# Shaping a minibinder against a Spirochaetales GDP-mannose pyrophosphatase

Target sequence: MNDDKLTWKRLSSKPIYETRIFSVQEVNKIFSNGDKANFVQIEAPDWVTIIPELPGTGENREFLTVRQYRHGSGKVGMEFPAGTVDPGEQPARTAARELLEETGYTAAELIKIGSVNPNPAFMTNTTYTFLARGLQKVADQNLDEHEYLDVHTETYKNLMRIIGTEEYHSAITVQAWHFYLRYTGDIG

Starting minibinder sequence: NEYSKEMRALKIRLQKLADQYDDKDNSQKKQILRQKIDIVKASDSKDPEMQEVIIDFLEKKLRKLEQ

The predicted pose of the binder on its target:
């Protein structure tokens, strides 16, 4: 298929609102037939999600998860550790850093197992999912100011039962689990 | 494998310095963190990026104590 027939080309852009964690952009674009329009986009840093796999086999595989309040949903929920990519930082380094800061663990392996656009309709960023193996706890948490979270251990069996439920209601965590299951061959 | 052995050895050295850390005053905590940083910097790591991550983590923790 020829993607050029559906692509809008960027003519100009300007920020219309800046925050600490994203900017709102107005972008003027032209379609292949000459149609011009303005669109609103959210420019945000890329994200990482880390699936920290502890030793175990079959249904008894275990994973580190975190429990935290999310200001967007107004709810406490369960998620895989996650964070934003700092300017100039590679996603794999971000994954190692965030895992260490949030859980105190390092990993012998960090494997990129997938990526998605959180909301391709109007957000510009990508979230990368990393599988972390060979975990070693080397420190206590070192959370940022105003960041509060608890570390938990979940089994494969329990995750298969409850992911996408009220406790695990983050779309990013749900899609990360899909990538894990594809990577291990448990689905697909 | 050699990476897992290296990380386990580093963990043991760092954990020995961490024993009773919570019982220390801020001056003693700073000294422990500086010693940990020195140990990590001196280690012959085959994963220099992970080594850098650990050093940055420890330095951030030290800066919090220094205000």
């Amino acid at each position: 298929m020829n993607d050029d027939k559906l692509t809008w080309k960027r003519l100009s852009s300007k920020p219309i609102y800046e925050t600490r964690i994203f900017s709102v952009q107005e972008v003027n674009k032209i379609f292949s037939n000459g149609d011009k329009a303005n669109f609103v986009q959210i420019e945000a840093p890329d994200w990482v999600t880390i699936i920290p796999e502890l030793p175990g086999t079959g249904e008894n595989r275990e994973f580190l998860t975190v429990r935290q309040y999310r200001h967007g949903s107004g709810k406490v929920g369960m998620e895989f550790p996650a964070g934003t990519v700092d300017p100039g930082e590679q996603p794999a380094r971000t994954a190692a850093r965030e895992l260490l800061e949030e859980t105190g663990y390092t990993a012998a392996e960090l494997i990129k197992i997938g990526s998605v656009n959180p909301n391709p309709a109007f957000m510009t960023n990508t979230t990368y999912t990393f599988l972390a193996r060979g975990l070693q706890k080397v420190a206590d948490q070192n959370l940022d100011e105003h960041e509060y979270l608890d570390v938990h251990t979940e089994t494969y069996k329990n995750l298969m039962r409850i992911i996408g439920t009220e406790e695990y209601h983050s779309a990013i965590t749900v899609q990360a689990w899909h990538f894990y299951l594809r990577y291990t061959g448990d689905i697909g | 494998n050699e990476y897992s052995k290296e990380m386990r050895a580093l963990k043991i050295r760092l954990q020995k310095l961490a024993d009773q850390y919570d019982d220390k005053d801020n001056s003693q905590k700073k000294q422990i963190l500086r010693q940990k940083i020195d140990i990590v910097k001196a280690s012959d790591s085959k994963d220099p990026e992970m080594q850098e991550v650990i050093i940055d983590f420890l330095e951030k923790k030290l800066r919090k104590l220094e205000q």

The site on this GDP-mannose pyrophosphatase comprises a helical face (R93, A96, R97, L100, E101), strand residues (T106 to L110, Q136, K137) and a loop (V138 to D144). Helix 3 of the 67-residue binder runs from the helical face to the loop, while helix 1 and the N-terminus meet the strands. All structures and binding outcomes here are computed, not measured.

Swaps are made in the binder, and each variant is built on and compared with the best design so far.

## Helix 3 and the helical face

The first variant combines M50E, V53K and K60N. Binder M50 rests on target T106, V53 lies against R93, A96 and R97, and K60 forms salt bridges with E101 and D144. The combination is predicted to be deleterious, and the binder cannot be placed reliably. Lost charge pairing or a lysine between two arginines could be responsible.

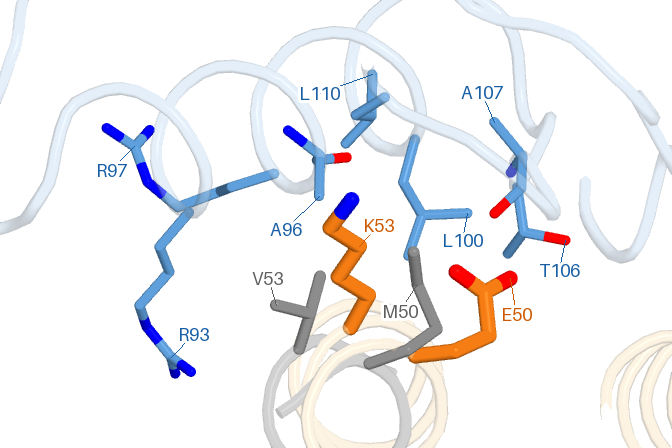
V53K and M50E overlaid on the earlier pose near R93, R97 and T106, with old side chains gray, new ones orange and target residues blue. Each close-up shows one of several predicted models, with close polar atoms joined by dashes; the text counts only contacts that most of the models share.

K11Q, V53E and F57Y alter that same valine, a lysine touching target Q136 and V138, and a phenylalanine set among L100, E101, A139 and N142. This set is also predicted to be deleterious, with an uncertain pose. Each swap adds a polar group at a packing contact, but none can be blamed individually.

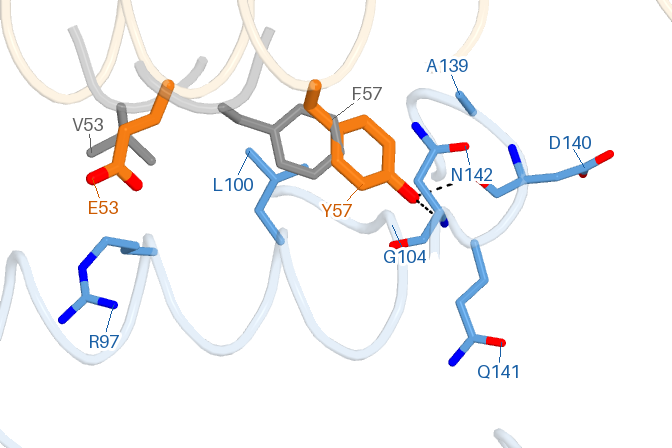
F57Y and V53E with target R97, L100, A139 and N142.

K61M alone removes the charge from a side chain lying against target N142. The prediction is deleterious. No dependable pose emerges, so contacts offer no explanation.

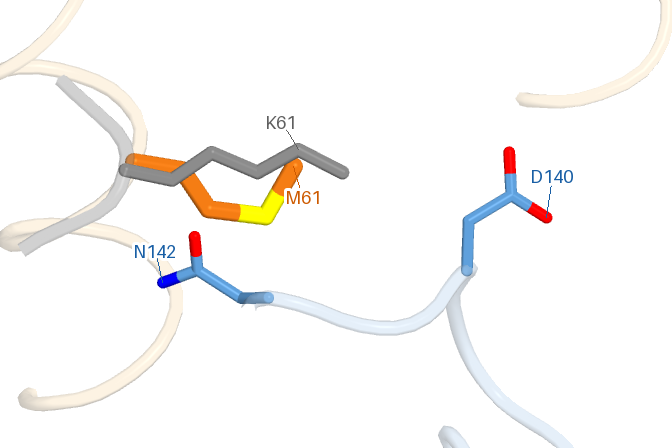
K61M beside target D140 and N142.

M50Y, E52P and K61L replace the binder's contact with T106, a salt bridge to R93 and the lysine beside N142. Together they are predicted to be deleterious and leave the placement unresolved. Proline may disturb helix 3 as well as removing the bridge.

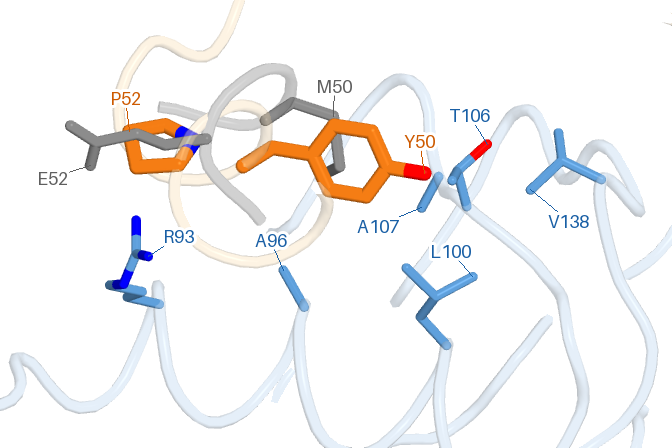
M50Y and E52P overlaid on the earlier pose near target R93, A96 and T106.

## The strands and the start of the loop

K11F puts an aromatic ring where the helix 1 lysine touches target Q136 and V138. It is predicted to be beneficial and is carried forward. F11 keeps both partners, binder L14 reaches V138, Q15 reaches K137, and K61 hydrogen-bonds to the D140 backbone, although M7 leaves T106. The ring probably covers this uncharged patch better than lysine and helps seat helix 1.

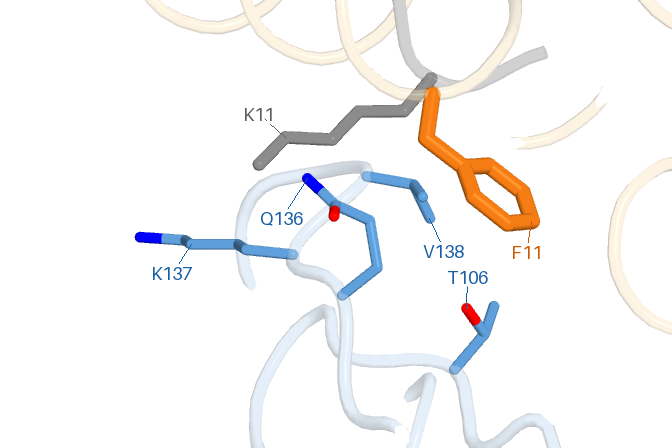
K11F among target T106, Q136, K137 and V138.

## Between L100 and the loop

F57E replaces the ring lying against target L100, E101, A139 and N142 with an acid. The predicted effect is strongly deleterious, and no trustworthy pose remains. A carboxylate plausibly suits neither nonpolar L100 nor acidic E101.

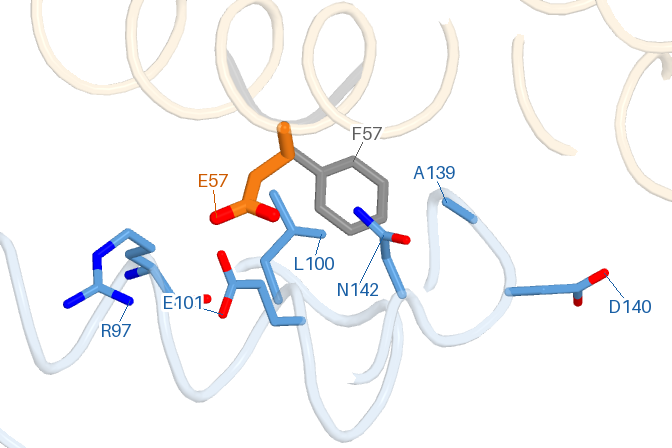
F57E overlaid on the earlier pose near target L100, E101 and N142.

F57N offers the same four residues a small, neutral amide. It too is predicted to be strongly deleterious, with the placement in doubt. In this background, shrinking the ring may leave space that nothing else fills.

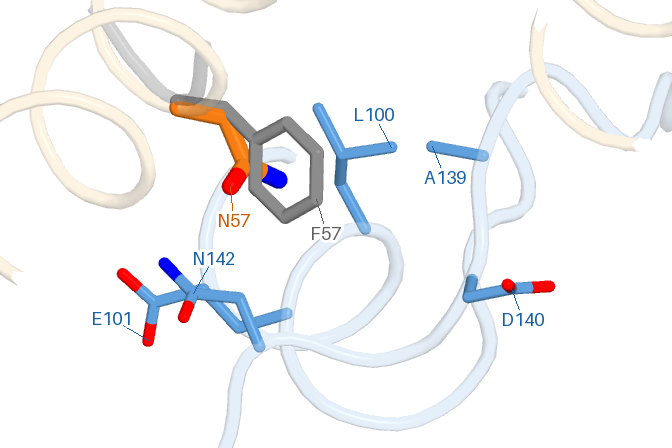
F57N overlaid on the earlier pose near target L100, A139 and N142.

## The periphery and the acidic loop

Q28E changes a helix 2 residue with no consistent target contact and is predicted to be neutral. The glutamate also stays clear of the target, which probably explains the result, though binder Q15 loses touch with K137. The swap is not kept.

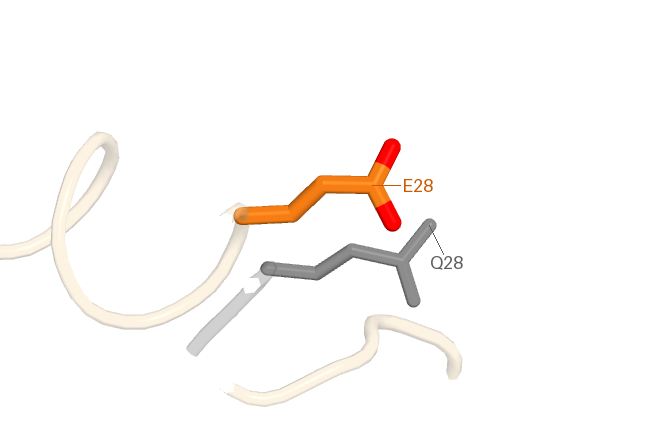
Q28E, with no target residue close enough to be drawn.

D22R, E49A and F57K change an aspartate near the like-charged target D140, a glutamate grazing R93, and the ring beside L100. The variant is predicted to be strongly deleterious and has no reliable pose. Losing the ring is a likely cause, given the two single swaps there, and could mask any benefit from D22R.

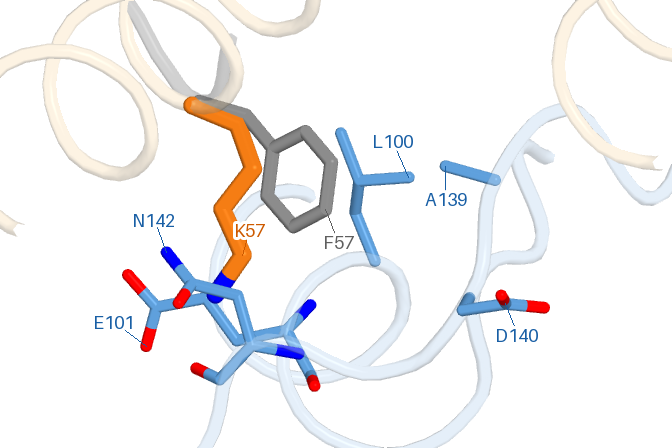
F57K overlaid on the earlier pose near target L100, E101 and D140.

K61M returns, now with F11 present and the lysine both touching target N142 and hydrogen-bonding to the D140 backbone. Here it is predicted to be beneficial, and it joins the best design so far. M61 gives up the hydrogen bond but stays against N142. Binder F11 gains A107 and A108, and Q15 gains Q136, while Y3 loses A108. Since only K11F separates this from the earlier attempt, methionine may help only once helix 1 is better anchored.

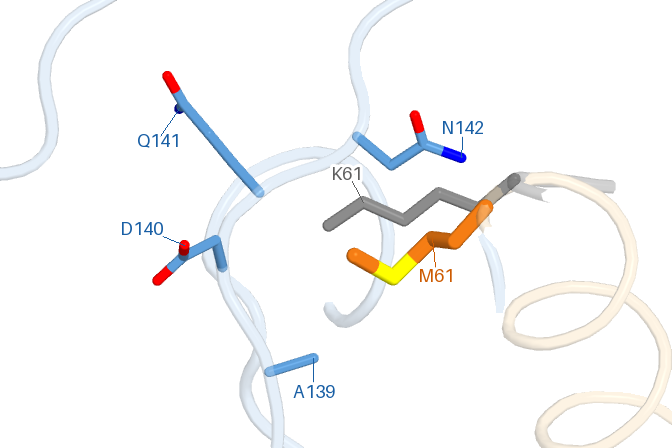
K61M with target A139, D140, Q141 and N142.

## The two ends of the helix 3 contact

Q15M, E49D and V53A remove a hydrogen bond to target Q136, shorten the acid grazing R93, and trim the valine against R93, A96 and R97. The prediction is strongly deleterious, without a credible pose. Weakened contacts on two helices may add up, but the swaps are not separated.

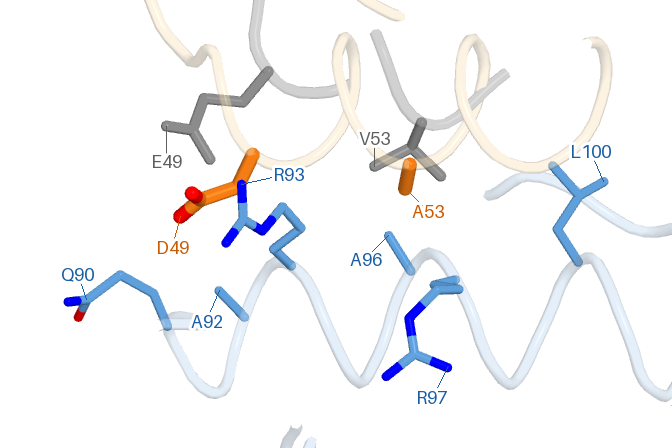
V53A and E49D near target R93, A96 and R97.

K64L replaces a lysine that hydrogen-bonds to target N142 and the L143 backbone. This single swap is predicted to be strongly deleterious, and the pose becomes uncertain. Leucine's side chain cannot donate hydrogen bonds, which suggests that they secure this end of the helix.

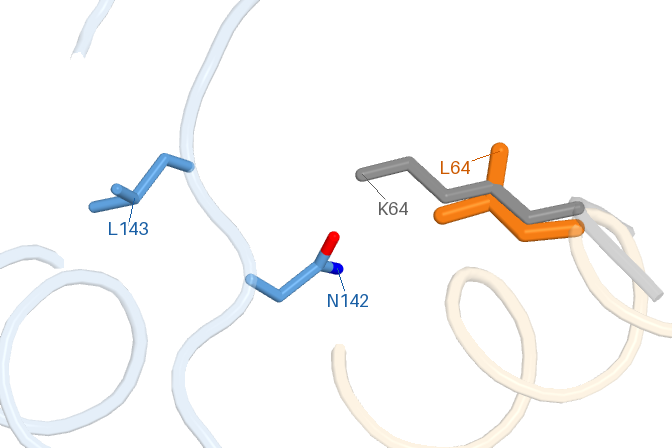
K64L beside target N142 and L143.

## The middle of helix 3 and its flanks

I54L, F57N and L58F change an isoleucine on target T106, the ring between L100 and N142, and a leucine without a steady target contact. The trio is predicted to be beneficial, and all three are retained. N57 touches L100 and hydrogen-bonds to N142 through its own backbone. L54 brushes L100, T106 and V138, and F58 brushes V138 and A139. Binder Y21 gains D140, while M50 loses A96. The new neighbours, perhaps with M61, may compensate for the missing ring, but no single swap can take the credit.

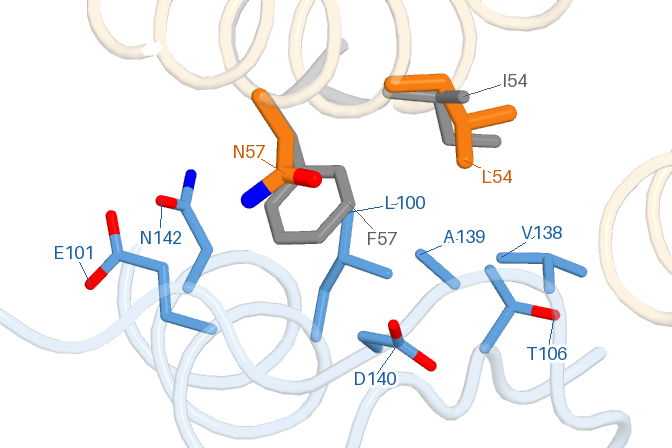
F57N and I54L among target L100, T106, V138 and N142.

K36M, E49Q and K64M remove three charges. Binder K36 hydrogen-bonds to the V138 backbone, E49 lies against R93, and K64 bonds to N142 and L143. The result is predicted to be deleterious. Q49 keeps its contact, but the methionines only skim V138 and N142, and Y21 leaves D140. The lost hydrogen bonds are the likeliest cause, consistent with K64L.

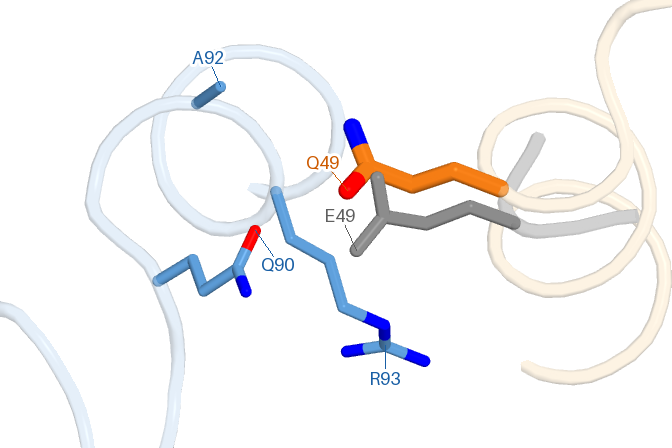
E49Q near target Q90, A92 and R93.

## The N-terminus, helix 1 and the R93 edge

S4W, F11Y and L14W enlarge a serine grazing target A108, the ring on T106, A107, A108 and Q136, and a leucine on V138. They are predicted to be strongly deleterious. The binder shifts: W4 meets T106 and V138, Y11 hydrogen-bonds to K137 and D140, and W14 bonds to D140. Binder A18 and Y21 lose their contacts. The added bulk seems to push helix 1 from its seat, at a cost the new bonds do not repay.

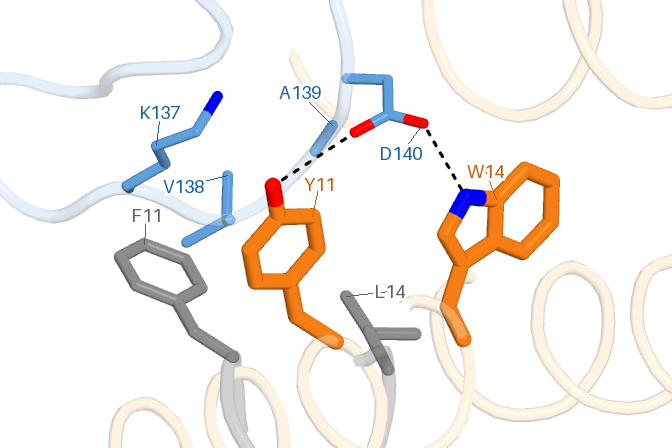
F11Y and L14W by target K137, V138 and D140, with the old binder overlaid on the new pose.

E49L makes the residue against target R93 nonpolar. Predicted to be neutral, it is set aside. L49 touches A92 and R93, and binder M50 and L54 settle on T106, while Y21 leaves D140. A charge at position 49 appears dispensable.

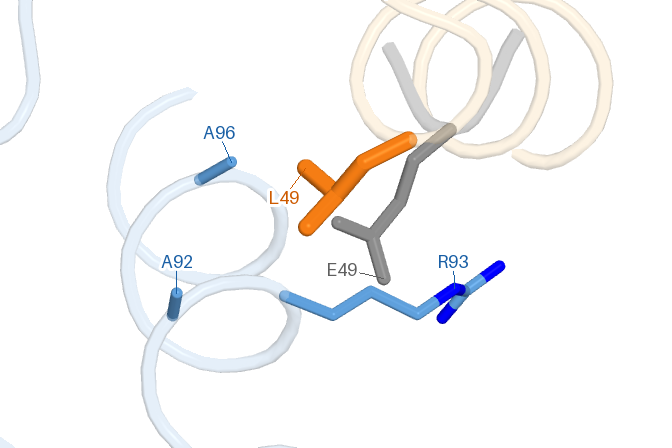
E49L with target A92, R93 and A96.

E2K and Q15S change a glutamate with no lasting target contact and a glutamine that hydrogen-bonds to Q136 and touches K137. The pair is predicted to be beneficial and is adopted. K2 lies against target E109, while S15 keeps the Q136 bond and adds one to the K137 backbone. Binder N1 and Y3 form backbone-to-backbone hydrogen bonds with L110 and A108, and Y3 gains A107. Charge complementarity may draw the N-terminus onto the strand, and serine may allow a closer approach, though neither swap is tested alone.

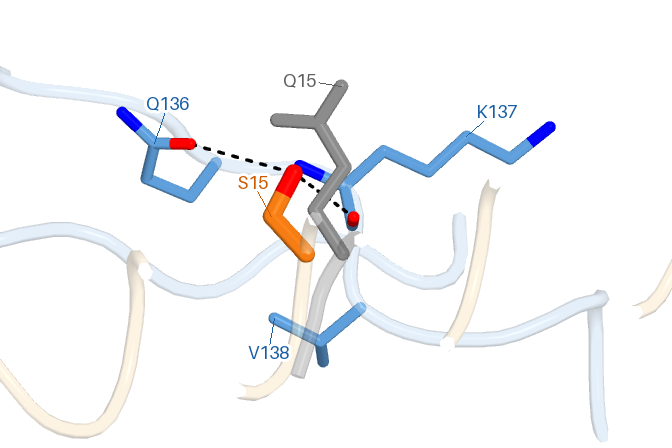
Q15S beside target Q136, K137 and V138.

V53I adds a carbon to the valine against target R93 and R97. The predicted effect is neutral, so valine stays. I53 keeps both partners, and other changes seem to balance: binder I12 gains Q136, but M50 loses A96 and D56 loses its salt bridge to R93.

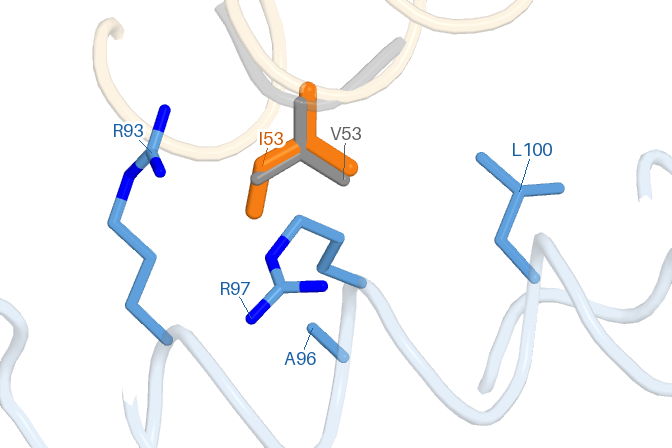
V53I among target R93, A96, R97 and L100.

## The assembled interface

The best design overall carries E2K, K11F, Q15S, I54L, F57N, L58F and K61M. It is predicted to bind far better than the starting design, with a confidently modelled interface.

Final sequence: NKYSKEMRALFIRLSKLADQYDDKDNSQKKQILRQKIDIVKASDSKDPEMQEVLIDNFEKMLRKLEQ

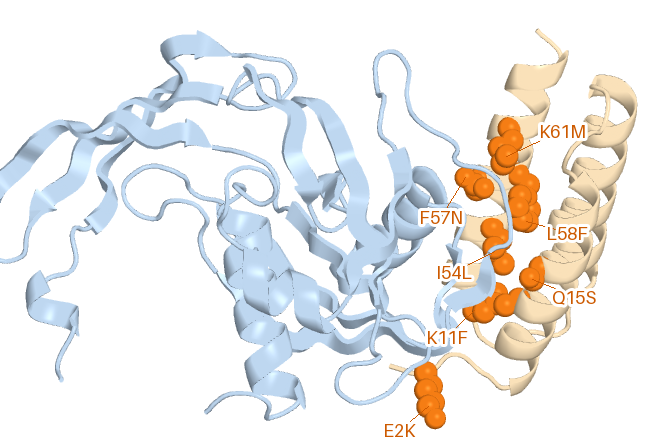
The final complex, with the target pale blue, the binder pale orange and side chains that differ from the start shown as orange spheres.

## What the target wants from a binder

Along the strands, the predictions favor phenylalanine at binder position 11, covering target T106 to A108 and Q136, with L14 against V138. They also favor K2 beside E109 together with a small hydrogen-bonding residue, serine, at 15.

On the helical face, the favored design places valine at 53, where isoleucine does about as well, and keeps E52 and D56 paired with target R93. Position 49 tolerates leucine. At the loop, lysine at 64 donates hydrogen bonds to N142 and L143, while K36 bonds to the V138 backbone and K60 pairs with D144. Other preferences depend on context: methionine at 61 is favored with F11 present, and asparagine at 57 in the company of L54, F58 and M61.

The predictions argue against a nonpolar residue at 64, a charge at 57, removing F57 without changing its neighbours, and enlarging positions 4, 11 and 14 together.